The target was an acylphosphatase-like domain-containing protein from Bacteroidota.

Target sequence: MTTCSMITFHRATYDDGFGFACMQAAYKLGICGRMDYSPFQGVTILAEGEEDNLSAFIDWIIQHAGYINHFSNQQLNRQPFNYKEFDIYRHTA

Starting antibody Fv, numbered sequentially along each chain: VH: EVQLVESGGGLVQPGGSLRLSCAASGFTDEFDKDHWVRQAPGKGLEWVARIFLYRSRTRYADSVKGRFTISADTSKNTAYLQMNSLRAEDTAVYYCSREALFGGRYLDVWGQGTLVTVSS VL: DIQMTQSPSSLSASVGDRVTITCRASQDIDDRLAWYQQKPGKAPKLLIYSADTLQSGVPSRFSGSRSGTDFTLTISSLQPEDFATYYCQQYDSFPWTFGQGTKVEIK

Modelled complex:
């Protein structure tokens, strides 16, 4: 069953390759969606995939994000967005 | 290309134990999921167990829960099925199988099977 | 548990025939259905996943379709190597379950 989650947190650094590693993990797990991040609003990930794989993706984020603040994982009670891939969107302000 | 080879089947008395092995060759990944599927002689396929290698998460069919344990040794690229308290109805060919890459969930790689006979 | 009801249990056909095998899920499984072929003494071989997607290396005479909870495997022109037993399997939720199989025999 495909499920959807919104994952939010703040990270002190982003130049350590986390975004690319996150895309690779999502790809390996069949997770589609998007990561939006900005210096002021932090990271928001909209992710959808099979329940076990999505759970593993969220665990992977916790294990690999390093020091993070204000972590939230909210399972969305809605139909999937039907993303075709996992993309990263950077916002400067 | 991944290949799976089962071993450890044989004849055992009811109440006995066996450990099956599933050796993998080729590419492996931390997100691999390994399954055991069995087939009683002349019967259909029955899913038995799964291990999700990432943090070793396991699932079992009700018919084997508490008696069978699936595990893996990633340093040897090998999954195991420890079968305890065996019963006649556990007699089957046991296949190991692997889920498709990229979260596919379907079983695209199968081993040749190993026969387990539980008979007094 | 999701029950997969497969029909027919067996059929006899000649080379060149169009063969249709059906599988019904006891609840909605979306497109999370696979078809396998198994020859005597051999492991199952994946033919179709996601209800209608052909696995790499599988001949194009095989096709799958879905209507609600009804799923169909079609062999457009039966070949000698297609005489086997076919299984559907749902992978929507655990425990994963198979249909009872359809044996395709030479008429």

All structures and outcomes here were computed, so experiments might show different effects on binding.

## Mutant 1: VH K33H and R105V

For VH K33H with R105V, the model expected binding to fall sharply. VH Lys33 had hydrogen-bonded to target Asn53, and VH Arg105 had formed a salt bridge with target Glu50. The mutant, lacking both long cationic side chains, could not be placed reliably.

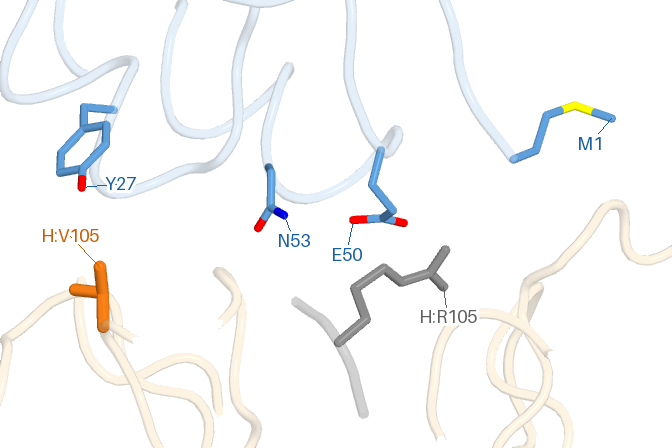
VH R105V laid onto the template's pose near target Glu50 and Asn53, with the old side chain gray, the new one orange and the target blue. Here and below, any dashes link polar atoms that lie close in one sampled model; only those that persist from model to model count as bonds in the text.

## Mutant 2: VH R50N and F102I

Together, VH R50N and F102I pushed predicted binding downward. Neutral VH Asn50 lost the salt bridge to target Asp52. VH Ile102 rested against target Tyr27, but the backbone hydrogen bonds from VH positions 102 and 103 to target Lys28 disappeared.

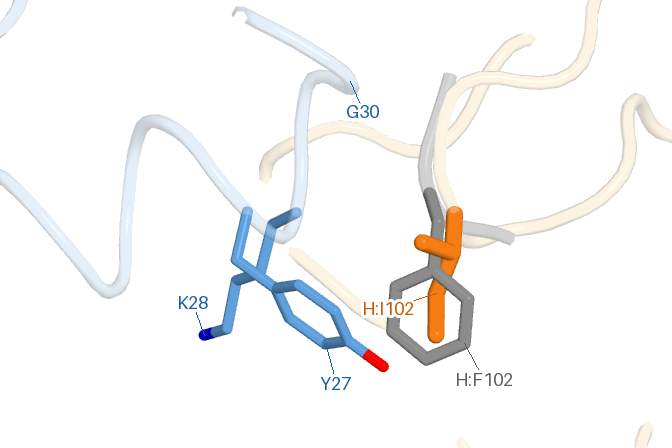
VH F102I beside target Tyr27, Lys28 and Gly30.

## Mutant 3: VH R50I and G103A

According to the structural model, VH R50I with G103A greatly decreased binding. No dependable pose emerged. Isoleucine could not pair with target Asp52, and an added methyl group may have crowded the backbone contact between VH Gly103 and target Lys28.

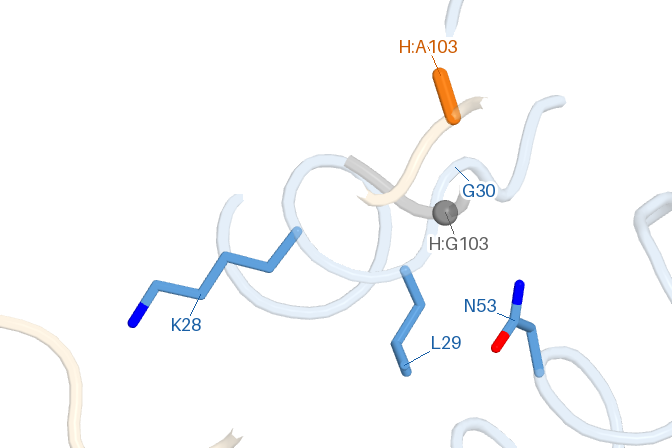
VH G103A laid onto the template's pose near target Lys28, Leu29, Gly30 and Asn53.

## Mutant 4: VH K33S

The predicted interaction between the target and the VH K33S mutant suffered badly. Serine, probably too short, lost the hydrogen bond to target Asn53. The pose shifted, separating VH Tyr54 from target Trp60 and breaking both backbone bonds to target Lys28, which suggested that the lysine positioned the wider interface.

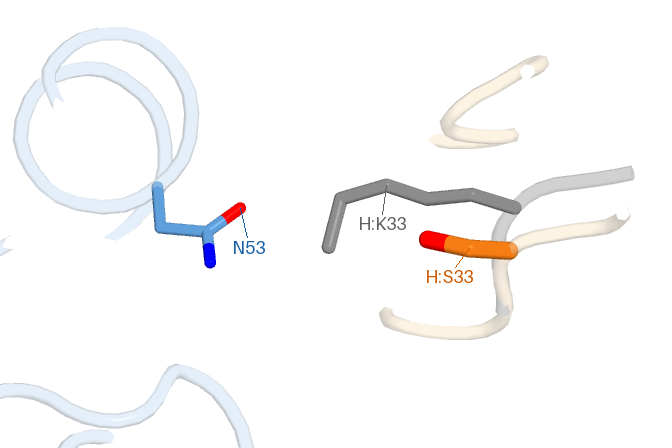
VH K33S beside target Asn53.

## Mutant 5: VH R57N and VL D92K

For VH R57N with VL D92K, the predicted outcome was essentially unchanged affinity. VH Asn57 gave up a hydrogen bond to target Ser55 and a salt bridge to target Asp59, while VL Lys92 lost a backbone bond to target Met1. These contacts appeared dispensable, unless the changes offset each other.

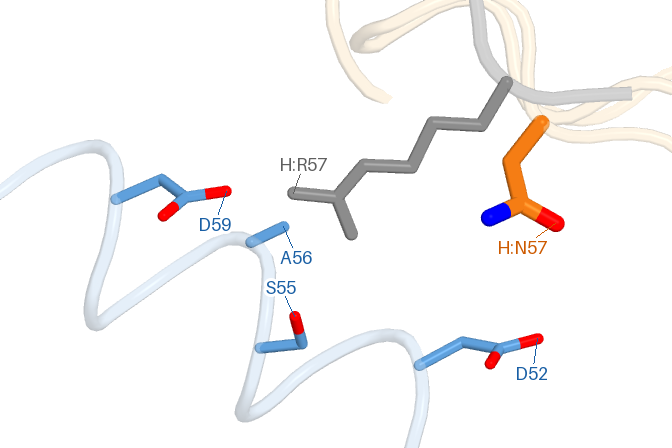
VH R57N near target Asp52, Ser55, Ala56 and Asp59.

## Mutant 6: VH Y54E

With VH Y54E, modelled affinity was far lower than the template's. The tyrosine had lain against Ala56 and Trp60 on a target helix, and the mutant found no reliable pose. Glutamate presumably suited neither this nonpolar patch nor the nearby negative charge of target Asp59.

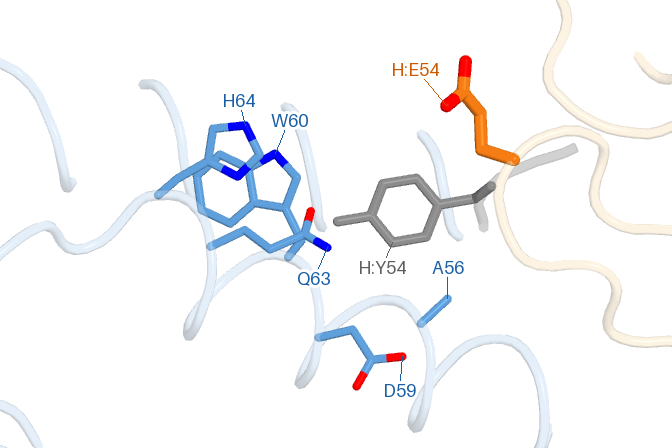
VH Y54E near target Ala56, Asp59 and Trp60.

## Mutant 7: VH Y54L

For VH Y54L, the model expected binding to fall steeply. Leucine only grazed target Ala56 and no longer engaged target Trp60. Hydrophobicity alone thus seemed insufficient, and the site probably required the reach and flat face of a ring.

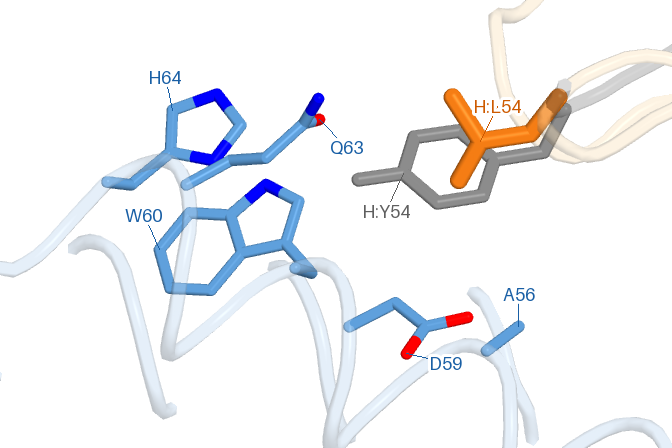
VH Y54L near target Ala56 and Trp60.

## Mutant 8: VL F94H

VL F94H moved predicted binding upward, and this mutant became the template. Both rings made only marginal contact with target Asp52, so the contacts did not explain the gain, although a polar ring may have been a better neighbor for a carboxylate.

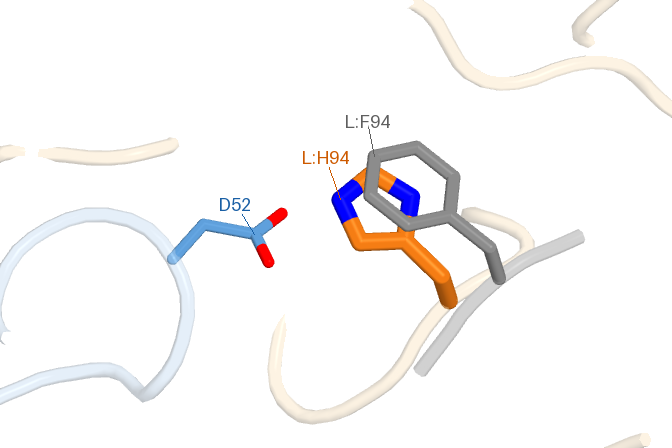
VL F94H beside target Asp52.

## Mutant 9: VH Y54L and R57I

According to the model, VH Y54L with R57I decreased binding. In the new template, VH Tyr54 had covered target Ala56, Asp59 and Trp60, hydrogen-bonding to Asp59 and the Trp60 backbone. Leucine kept none of this, and VH Ile57 traded a bond to target Ser55 for slight contact with target Asp52.

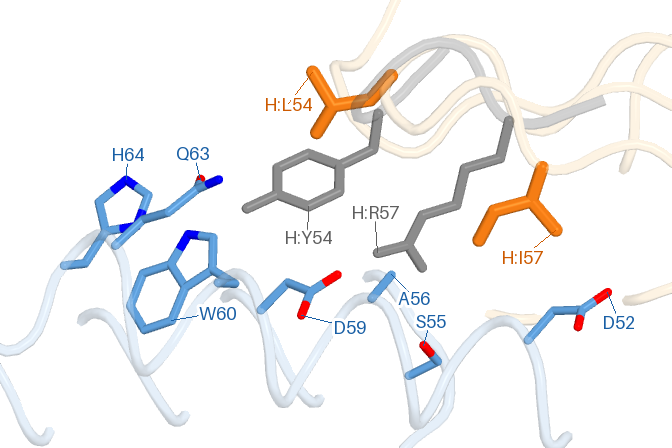
VH Y54L and R57I near target Asp52, Ser55, Ala56, Asp59 and Trp60.

## Mutant 10: VH R55N and VL D92E

The predicted interaction benefited from VH R55N with VL D92E, and both were carried forward. VH Asn55 lost a salt bridge to target Asp59, and VL Glu92 merely brushed target Met1. VH Tyr54 released target Ala56 and the Trp60 backbone but hydrogen-bonded to target Gln63, while VH Arg59 gained a salt bridge to target Glu51. These new bonds may have outweighed the losses.

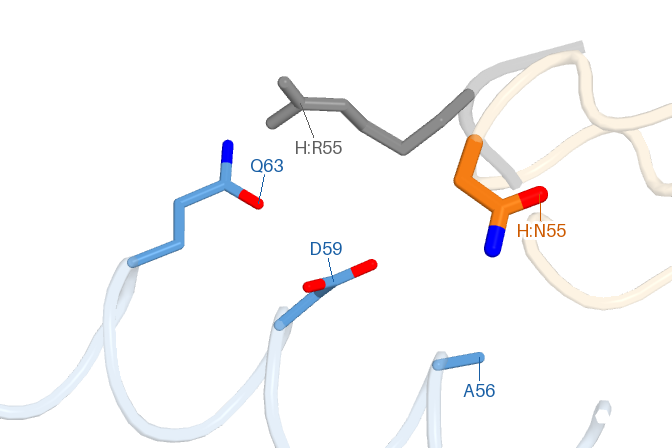
VH R55N near target Ala56, Asp59 and Gln63.

## Mutant 11: VH F31I and G103L

For VH F31I with G103L, the predicted outcome was a large loss of affinity, with no credible pose. VH Phe31 had spanned two target helices, touching Ala25, Lys28, Leu29 and Trp60. Isoleucine offered less surface, while leucine may not have fitted where VH Gly103 skirted target residues 28 to 30.

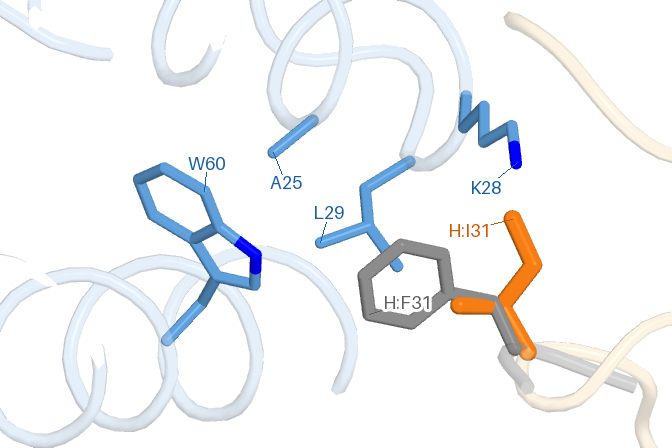
VH F31I near target Ala25, Lys28, Leu29 and Trp60.

## Mutant 12: VH L101H and VL S93P

With VH L101H and VL S93P, modelled affinity was neither appreciably raised nor lowered. Faint contacts with target Lys28 and Met1, respectively, vanished, while VH Phe52 settled against target Asn53. Both changed positions seemed peripheral.

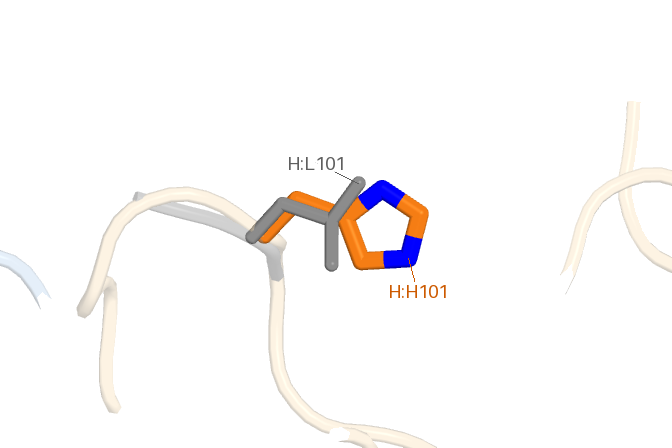
VH L101H, with no target residue close enough to be drawn.

## Mutant 13: VL S93N

For VL S93N, the model expected binding to hold. Asparagine, like serine, scarcely reached target Met1, and a new hydrogen bond between VH Asn55 and target Asp59 brought no evident advantage.

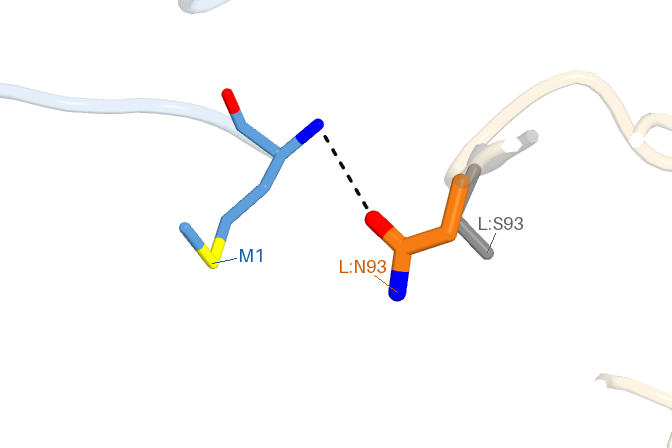
VL S93N beside target Met1.

## Mutant 14: VH F31I and Y54F

Together, VH F31I and Y54F drove predicted binding down. VH Ile31 retained target Lys28 and Leu29 but lost Ala25 and Trp60. VH Phe54 still packed along the helix, but had no hydroxyl to bond with target Gln63. New hydrogen bonds, including those from VH Glu30 to target Trp60 and His64, apparently did not compensate.

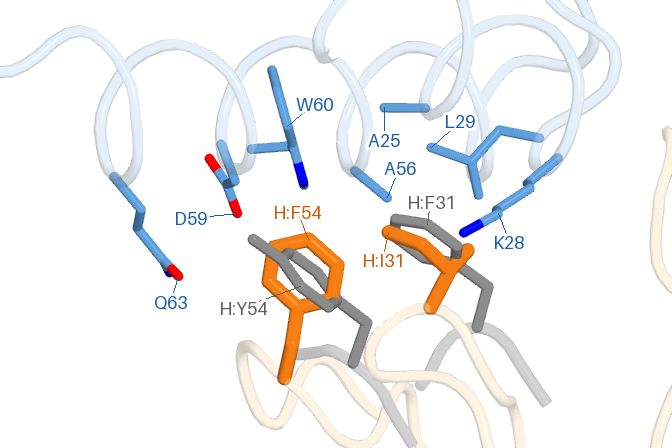
VH Y54F and F31I near target Ala25, Lys28, Leu29, Trp60 and Gln63.

## Mutant 15: VH D29E and K33S

According to the model, VH D29E with K33S severely decreased binding, leaving the pose unresolved. VH Asp29 had formed a salt bridge with target Lys28, and glutamate preserved its charge. Since K33S had been damaging alone, losing the bond to target Asn53 was a plausible cause.

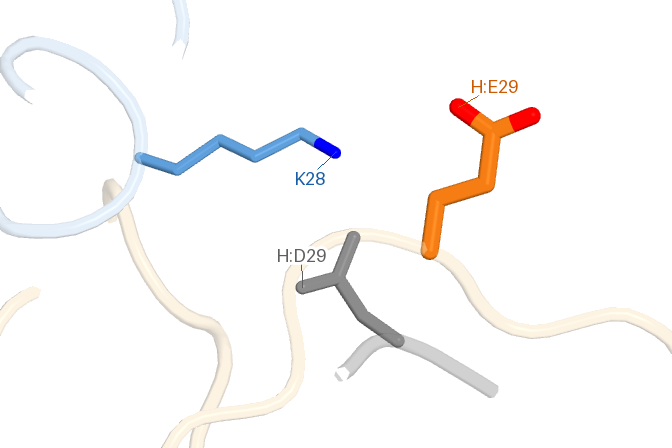
VH D29E laid onto the template's pose beside target Lys28.

## Mutant 16: VH D34Y and R105T

The predicted interaction benefited from VH D34Y with R105T, and this mutant became the template. Neither residue at VH position 34 held a stable target contact. VH Arg105 had by then only packed against target Glu50, without a salt bridge, and threonine did likewise. The contacts therefore left the gain unexplained.

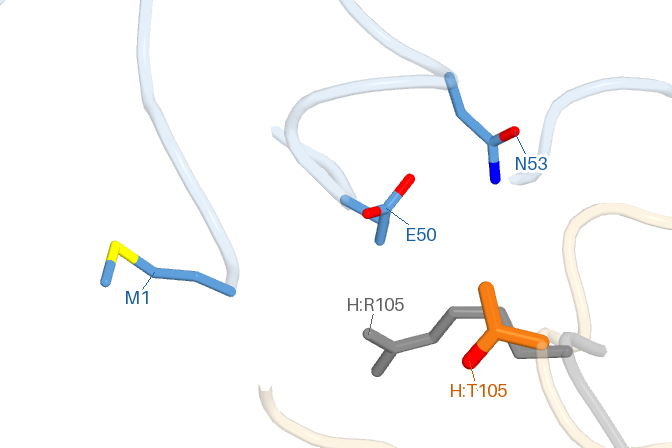
VH R105T near target Met1, Glu50 and Asn53.

## Mutant 17: VH T28S and R57K

For VH T28S with R57K, the predicted outcome was little change in affinity. VH position 28 remained without a lasting contact. VH Lys57 exchanged the bond to target Ser55 for a salt bridge to target Asp52, while VH Phe31 slipped off target Trp60, so gains and losses may have balanced.

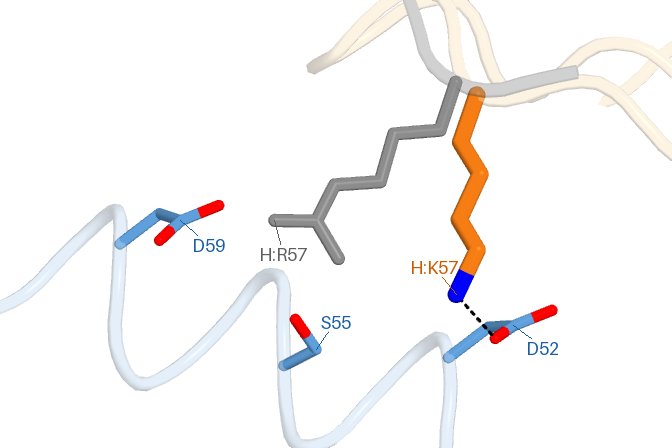
VH R57K near target Asp52, Ser55 and Asp59.

## Final design and target preferences

The best design was mutant 16, carrying VH D34Y, R55N and R105T with VL D92E and F94H. It was predicted to bind far better than the starting antibody, with a confidently modelled interface.

Final sequence: VH: EVQLVESGGGLVQPGGSLRLSCAASGFTDEFDKYHWVRQAPGKGLEWVARIFLYNSRTRYADSVKGRFTISADTSKNTAYLQMNSLRAEDTAVYYCSREALFGGTYLDVWGQGTLVTVSS VL: DIQMTQSPSSLSASVGDRVTITCRASQDIDDRLAWYQQKPGKAPKLLIYSADTLQSGVPSRFSGSRSGTDFTLTISSLQPEDFATYYCQQYESHPWTFGQGTKVEIK

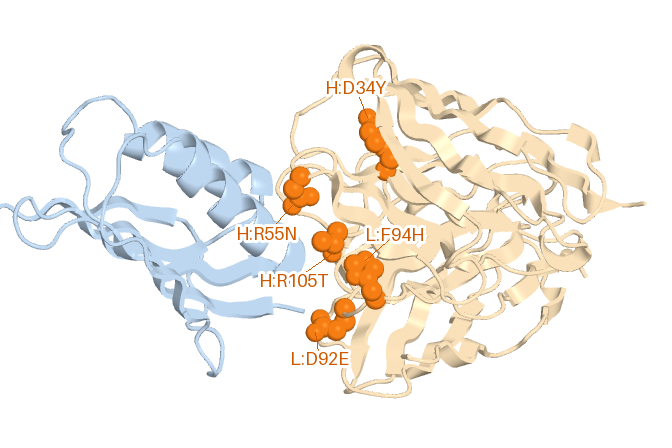
The final complex, with the target pale blue, the binder pale orange and side chains differing from the start as orange spheres.

The predictions favored aromatic rings against the target's helices: VH Phe31 at Ala25, Lys28, Leu29 and Trp60, and VH Tyr54 at Ala56, Asp59 and Trp60, with its hydroxyl available to Gln63. They also favored VH Lys33 reaching target Asn53. Single changes supported Lys33 and Tyr54 directly, whereas Phe31, VH Arg50 at target Asp52 and VH Gly103 at the target Lys28 backbone were tested only in pairs. Salt bridges from VH Asp29 to target Lys28 and from VH Arg59 to target Glu51 and Asp52 supplemented these contacts.

Positive charge was not required at VH 55, 57 or 105, VL 92 and 93 tolerated varied side chains, and histidine was preferred to phenylalanine at VL 94. The model most clearly disfavored shortening VH Lys33 or placing an aliphatic or acidic residue at VH 54. With less certainty, it also disfavored removing the ring at VH 31, neutralizing VH 50 or adding bulk at VH 103.